Biochemist: Which surface of the target does this nanobody cover? The target is the amidotransferase component of a Bacillota para-aminobenzoate synthase.

Target sequence: MHKLIGITADVFFTPSSVINENHADFVPRDAVNAVLATGGIPVSLPHLPADQVDGLLSRLDGIIFTGGPDIDPTLFGEDPVPALGLTYRPRDLFEVALAQHAVAQHIPILGICRGMQIINVALGGTLYQDLATQYPSDYRIQHHQHAPGNLPTHHVTVSPSALQRAVGAHPFVNSRHHQAIKTPAPGVRVVARANDGVIEGIETPNVNVQGVQWHPENMWAEDPRQRALFQAFVDRLK

Starting nanobody: QVQLVESGGGLVQAGGSLRLSCAASGSISNIFLRGWYRQAPGKQRELVAAILLTGRINYADSVKGRFTLSRDNAKNTVYLQMNSLKPEDTAVYYCNVRAERGYWGQGTQVTVSS

Predicted complex (target, then binder):
Amino acid sequence: MHKLIGITADVFFTPSSVINENHADFVPRDAVNAVLATGGIPVSLPHLPADQVDGLLSRLDGIIFTGGPDIDPTLFGEDPVPALGLTYRPRDLFEVALAQHAVAQHIPILGICRGMQIINVALGGTLYQDLATQYPSDYRIQHHQHAPGNLPTHHVTVSPSALQRAVGAHPFVNSRHHQAIKTPAPGVRVVARANDGVIEGIETPNVNVQGVQWHPENMWAEDPRQRALFQAFVDRLK
Amino acid sequence: QVQLVESGGGLVQAGGSLRLSCAASGSISNIFLRGWYRQAPGKQRELVAAILLTGRINYADSVKGRFTLSRDNAKNTVYLQMNSLKPEDTAVYYCNVRAERGYWGQGTQVTVSS
């Protein structure tokens, strides 16, 4: 039986000459194709009220949390810094509930970029709202790259973990973020870091939670290690 | 305005116990996390223990088996029972509540002497 994998939607606010909607939920094509390529059935998850989450989860085998806008820092008790970008609280609250309930029900979750960050917040962690102004390091790399989305631009060191078994110890990855995990949630292990020490990967010991800060969905078609990340996720589903 | 009121901190010898409590002074809707964080001088604030919307409780590895988080819903209060205290547990302990916004308490000092 094929596995049903929920993919959390991003939000669209900009009308175009073709799209006559001012507000819509959408999922990235590259994430859909990654699920298809690894034998799963992708299902788009629009932003629902928190009390609908259990009904949704009863029908899913796994969940991928996708990238998107900045996470609202008021959720972890911080005032917004001047560099904070667009936030969308309804998605944040939906994804917090989704992550907590999926973990409680042992439904595997994979966080990508923002998706890793919202899972961390849902479980009690905090974020740097903006690396450029807040990250305390003498050595810094550019994490909000202007390069094409499929282009790897920096190395990540991955410690022994399920993540390392999939992507290796020193993958070369893309990067498109300015927020990052500051304090990891309890029970979440940091398993990958960039050369400046920025957290690039997390997982729980039972691998029910796994997350990466880069965008493997934009690289998997040409990089078998990034494909292996999605395949390992699908193989963990019951 | 809603305030988080912490109590139960103090000075204790190594091996001793303390019980921290945190009560909200008013109503907070749609809480998805209640927890305790701590910060030692010169270190980043770290999560100690948290109870989630589902009732699941997460503990930091450094305190697992020694600390117990519990709640009293009738009193709108969470407790942190800290047993087998070590000097490295010395820190300011902060209550945190997360909902559509986050709230922090003022902190309570815990000092564990050797």

Structural biologist: It covers helices bearing target residues T74 to F76, L93 to A104 and V121 to L123, along with loops around G124 and P186. All three binder CDRs and several framework residues take part. Numbering is sequential along each chain, not by an antibody scheme. Every structure and binding effect here is computed rather than measured.

Biochemist: What does L52Y+R56I do in the binder's CDR2?

Structural biologist: L52 rests against target Q100, and R56 grazes target V103. Predicted binding is improved, and this variant becomes the reference, the design that further changes build on. Y52 keeps Q100, packs against target L123 and hydrogen bonds to its backbone, while I56 meets target A104. Binder N58 gains a hydrogen bond to target P186's backbone. Tyrosine's reach and isoleucine's nonpolar surface could both contribute.

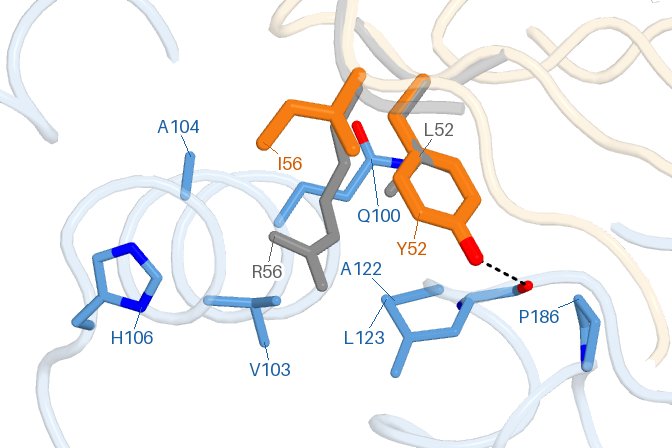
L52Y+R56I beside target Q100, A104 and L123, with old side chains gray, new ones orange and target residues blue. Dashes in these pictures mark polar contacts in a single prediction; the text counts only contacts that most of the models share.

Biochemist: And F32Y+R98N?

Structural biologist: In CDR1, F32 contacts target V96, and its backbone bonds to Q100. In CDR3, R98 lies against target F76 and G124 and hydrogen bonds to the backbones of V121, G124 and G125. Predicted affinity falls sharply, and no reliable pose emerges. Asparagine is probably too short to replace arginine's bonds, though F32Y may share the blame.

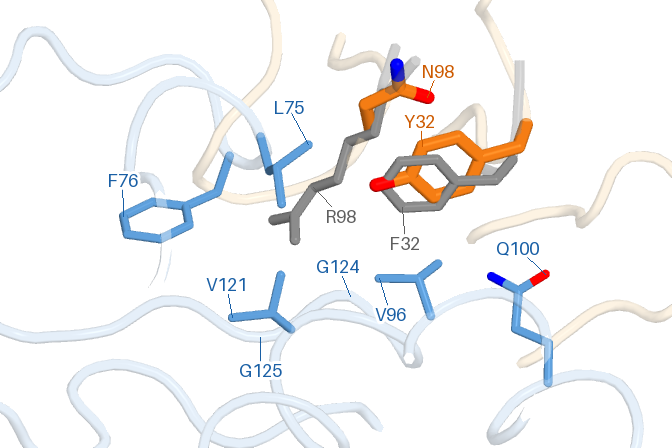
F32Y+R98N overlaid on the reference pose, near target F76, V96 and G124.

Biochemist: What about L33S+G102S?

Structural biologist: L33 in CDR1 skims target Q100 and A122 to G124, while G102 in CDR3 bonds backbone to backbone with target T74. The variant is predicted to bind far more weakly and cannot be placed confidently. Serine might disturb a backbone shape that glycine permits, or remove leucine's nonpolar support.

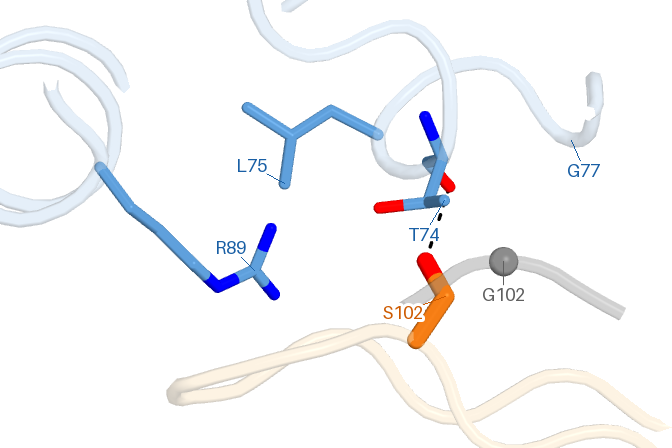
G102S near target T74, L75 and G77.

Biochemist: How does Y52L+G102S fare?

Structural biologist: Y52 holds target Q100 and L123, and G102 pairs with target T74. Predicted binding is greatly reduced, with the pose uncertain. Leucine lacks tyrosine's hydroxyl, and a second loss involving G102S casts suspicion on that serine without isolating it.

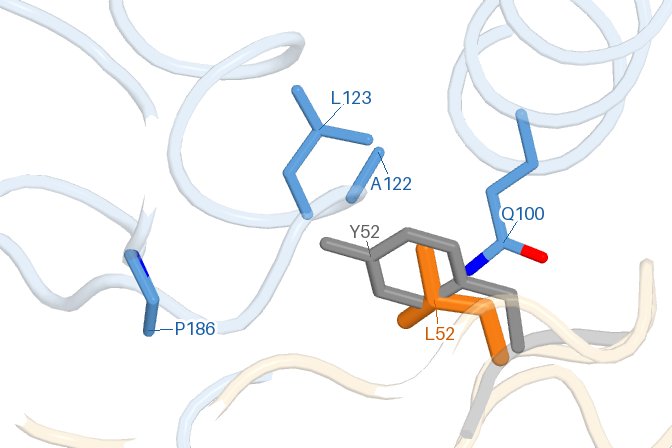
Y52L near target Q100 and L123.

Biochemist: And F32Y+Y59K?

Structural biologist: F32 sits against target V96, and Y59 in CDR2 just brushes target P186. Predicted affinity falls steeply. Y32 retains the old contacts and adds a hydrogen bond to target L75's backbone, while K59 has no steady partner. These contacts don't explain so large a loss.

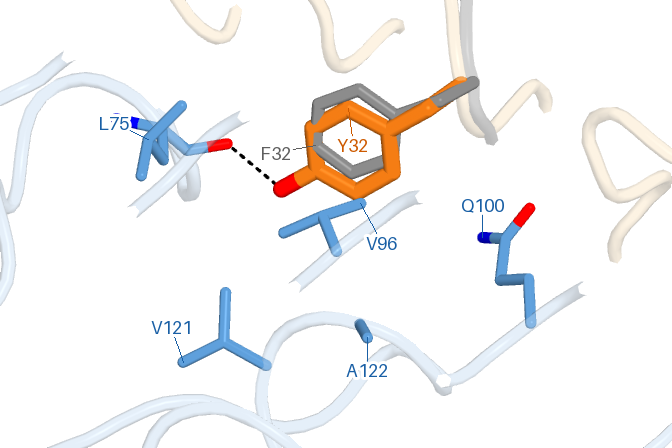
F32Y near target L75, V96 and Q100.

Biochemist: What happens with L53A+R101G?

Structural biologist: L53 in CDR2 bonds to target Q100 through its backbone, and R101 in CDR3 grazes target T74. The variant is predicted to bind more tightly and becomes the reference. A53 keeps the backbone bond, so leucine's bulk seems dispensable. G101 skims target T74 and L75, and binder E100 gains a salt bridge with target R89, perhaps because glycine lets the loop adjust.

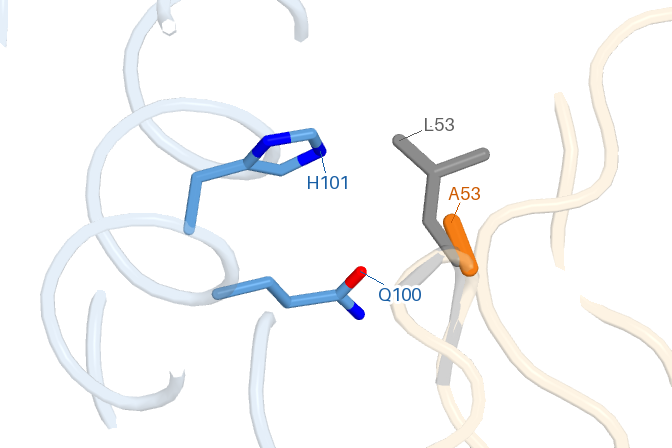
L53A near target Q100 and H101.

Biochemist: And F32W+G101R?

Structural biologist: F32 now contacts target L75 and V96, while G101 lightly meets target T74 and L75. Predicted affinity rises, making this the reference. W32 keeps those contacts and the backbone bond to Q100, and also reaches target A122. The restored R101 lies against T74. Binder E100 loses its salt bridge and its packing with target R89 and L93, but its backbone now bonds to R89. The larger ring plausibly fills the nonpolar patch better, although the changes aren't separated.

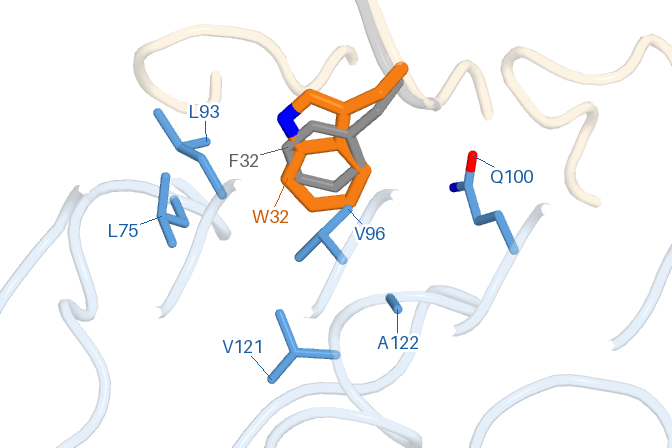
F32W among target L75, V96 and A122.

Biochemist: What does Y52T+I56Y do?

Structural biologist: Y52 engages target Q100 and L123, and I56 touches target A104. Predicted binding is reduced. T52 keeps only Q100, and Y56 contacts target V103 instead of A104. Binder W32 and L33 gain packing around target V121 to G124, apparently too little to compensate.

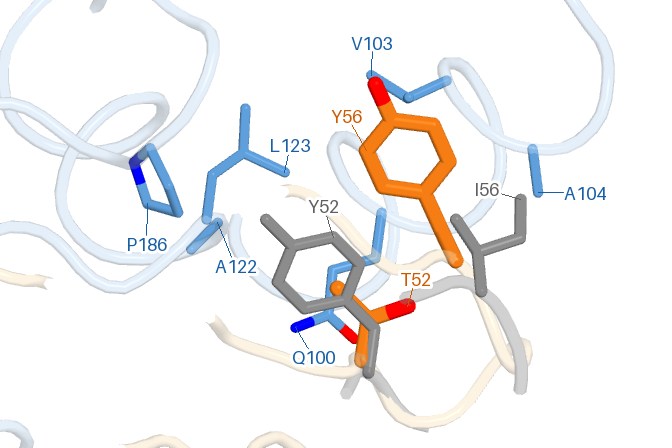
Y52T+I56Y near target Q100, V103, A104 and L123.

Biochemist: And Y52E+R98P?

Structural biologist: Both old side chains hydrogen bond to the target backbone between V121 and G125. The variant is predicted to bind much more weakly, in a different pose. E52 merely grazes target V103, and P98 rests on target G124 and P186. Neither proline nor charged glutamate can donate hydrogen bonds, a likely cause.

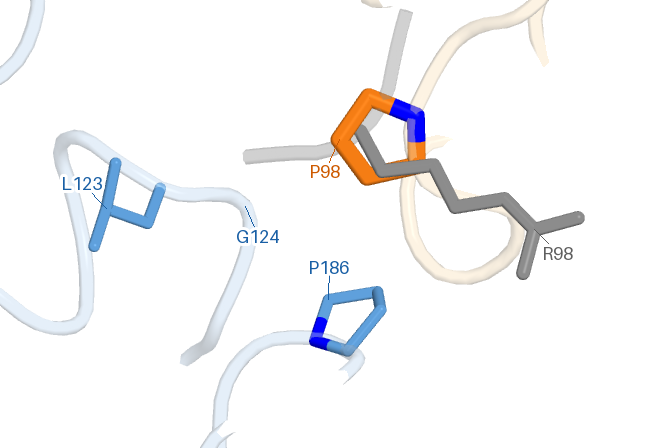
R98P near target L123, G124 and P186, with the reference overlaid on the variant's pose.

Biochemist: How about Y52T+N96Y?

Structural biologist: Y52 bonds to target L123, and N96 in CDR3 only brushes target F76. Predicted affinity falls a long way, leaving no trustworthy pose. The loss exceeds that of Y52T+I56Y, suggesting that a ring at binder position 96 fits poorly.

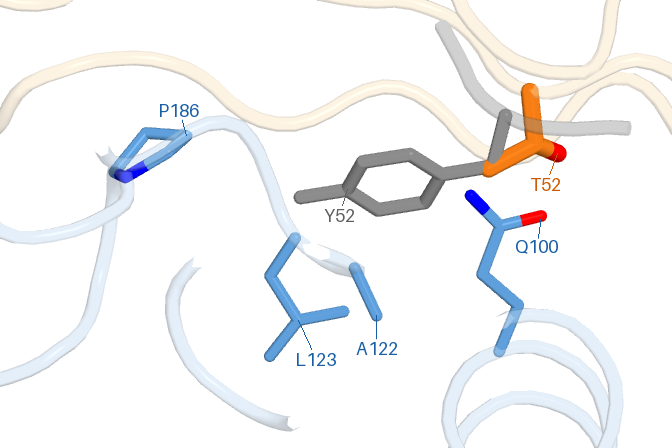
Y52T overlaid on the reference pose, near target Q100 and L123.

Biochemist: And R98Q+E100D?

Structural biologist: R98 bonds to the target backbone around G124, and E100's backbone bonds to target R89. Predicted binding is strongly reduced, and the placement is unreliable. Glutamine can donate hydrogen bonds, but it lacks arginine's reach and broad, charged tip, which probably suit several carbonyls at once. E100D could also matter.

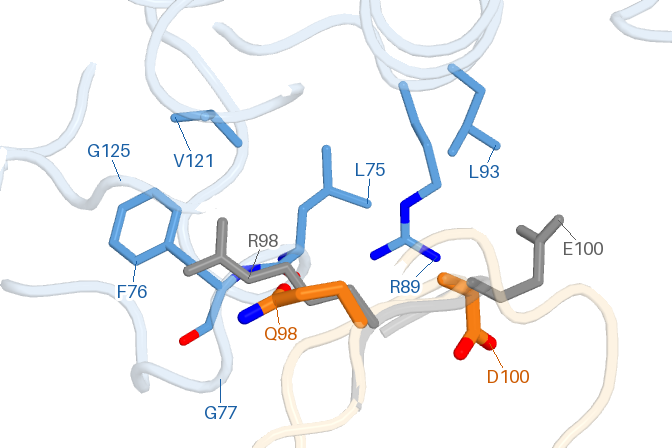
R98Q+E100D overlaid on the reference pose, near target F76, R89 and V121.

Biochemist: What comes of Y59V+N96R?

Structural biologist: Y59 skims target P186 and G187, and N96 skims target F76. This variant is predicted to bind far more weakly, with no settled pose. Such light contacts don't account for it; arginine may crowd the interface, or Y59 may support the binder's own structure.

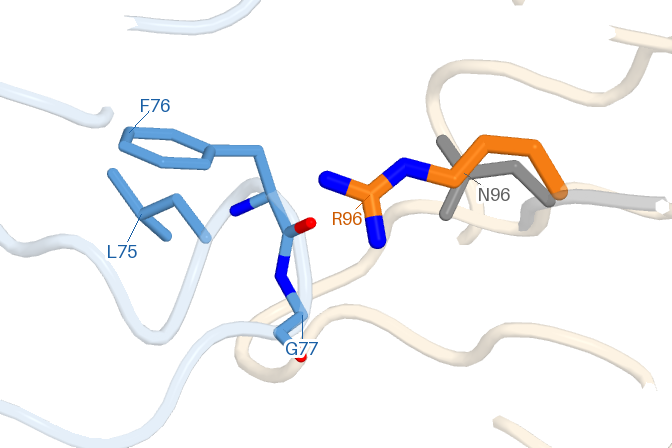
N96R overlaid on the reference pose, near target L75, F76 and G77.

Biochemist: And L33Y+R98F?

Structural biologist: L33 lightly borders target V121 to G124, where R98 makes hydrogen bonds. Predicted affinity falls heavily, and the pose is unresolved. Phenylalanine might pack with target F76, but its ring cannot supply those bonds, and Y33 may add crowding.

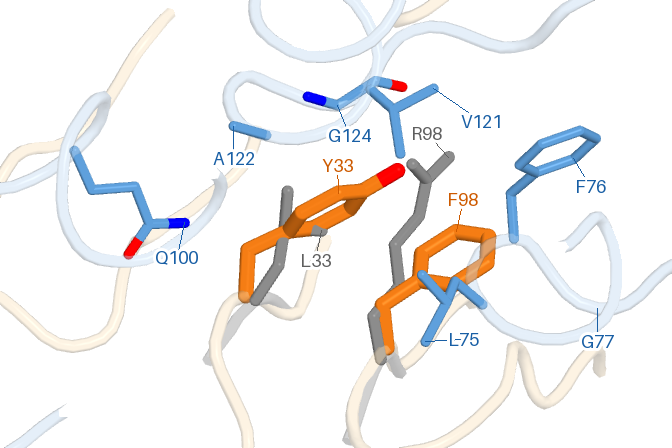
L33Y+R98F overlaid on the reference pose, near target F76, A122 and G124.

Biochemist: What about R98T+E100F?

Structural biologist: R98 spans target F76 and the G124 loop, while E100 meets target R89. Predicted binding is much reduced, without a dependable pose. Threonine is probably too short to bridge that gap, though phenylalanine's share is unknown.

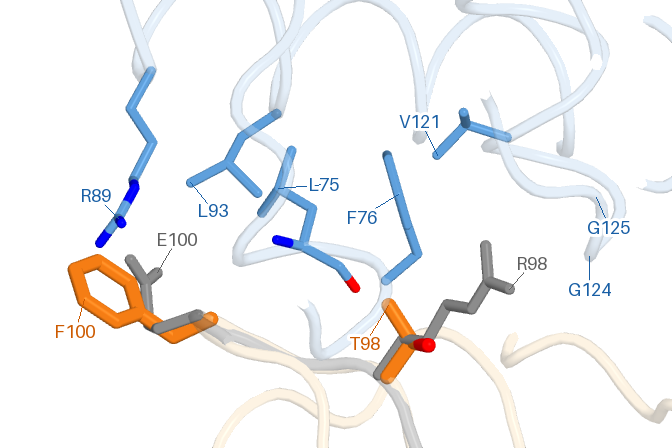
R98T+E100F overlaid on the reference pose, near target F76, R89 and G124.

Biochemist: And Y52Q+A53L?

Structural biologist: Y52 contacts target Q100 and L123, and A53's backbone bonds to Q100. Predicted affinity falls markedly. L53 preserves that bond, and binder L33 gains packing with target L123 and G124, but Q52 retains only Q100. Losing tyrosine's hold on L123 is a likely cost, possibly compounded by the returning leucine.

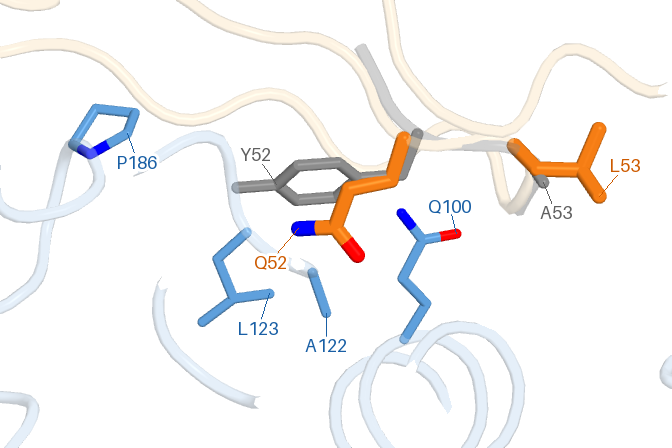
Y52Q+A53L near target Q100 and L123.

Biochemist: How does R98Y+A99G do?

Structural biologist: R98 engages target F76 and the backbone near G124, and its neighbor A99 grazes target L75 and L93. The variant is predicted to bind much more weakly, and its position is uncertain. A lone hydroxyl is unlikely to reproduce arginine's bonding, and glycine may loosen CDR3.

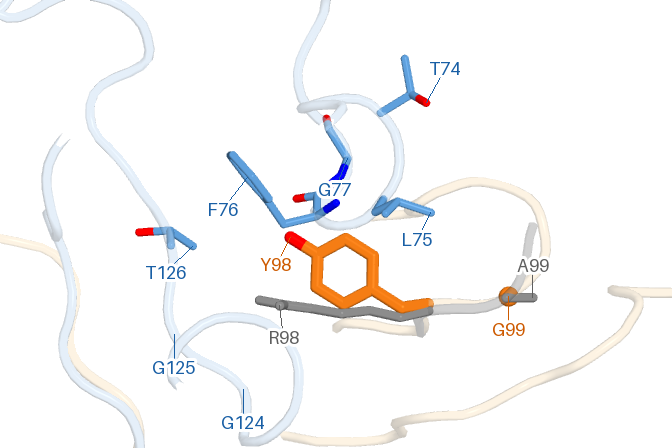
R98Y+A99G overlaid on the reference pose, near target L75, F76 and G124.

Biochemist: And Y52H+G102R?

Structural biologist: Y52 bonds to the target backbone at L123, and G102 does so at T74. Predicted binding is severely reduced, with no convincing pose. Histidine may fall short of L123, and arginine, like serine, may not fit where glycine does.

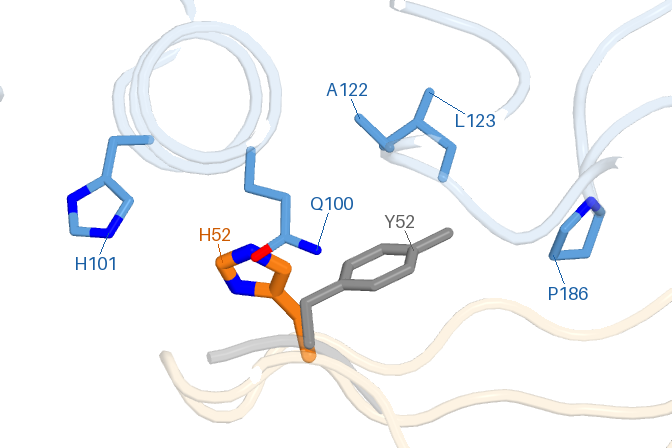
Y52H overlaid on the reference pose, near target Q100 and L123.

Biochemist: Which design is best overall?

Structural biologist: The reference carrying F32W+L52Y+L53A+R56I, with R101 back as it began. It is predicted to bind far more tightly than the starting nanobody, and its interface is modelled with confidence.

Final sequence: QVQLVESGGGLVQAGGSLRLSCAASGSISNIWLRGWYRQAPGKQRELVAAIYATGIINYADSVKGRFTLSRDNAKNTVYLQMNSLKPEDTAVYYCNVRAERGYWGQGTQVTVSS

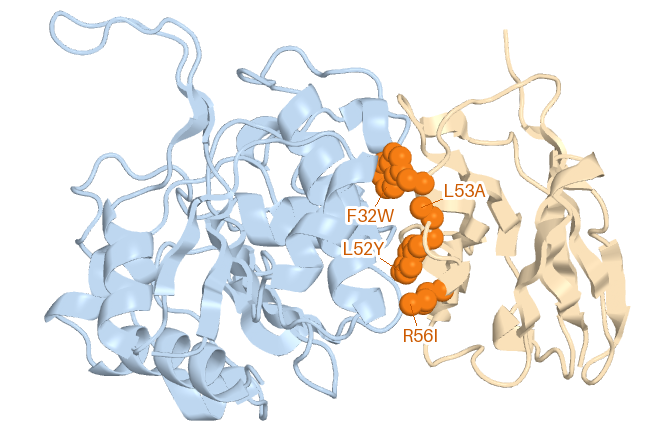
The final complex, with the target pale blue, the binder pale orange and side chains that differ from the start as orange spheres.

Biochemist: So what does this target want from a binder?

Structural biologist: The predictions favor long hydrogen bond donors facing the target backbone from V121 to G125, namely binder R98 and Y52. They also favor a large aromatic, W32, against target L75, V96 and A122, a small residue at binder position 53, and nonpolar I56 beside target A104. Binder G102 keeps its backbone pairing with target T74, and framework residues Y37, Q44, R45, L47 and W104 make contacts whose importance is untested.

The changes come in pairs, so individual roles remain inferences. Still, the predictions argue against replacing binder R98, Y52 or G102 and against bulk at position 96. They also suggest caution with tyrosine at 32 and with changes to L33 or Y59, however lightly those two touch the target.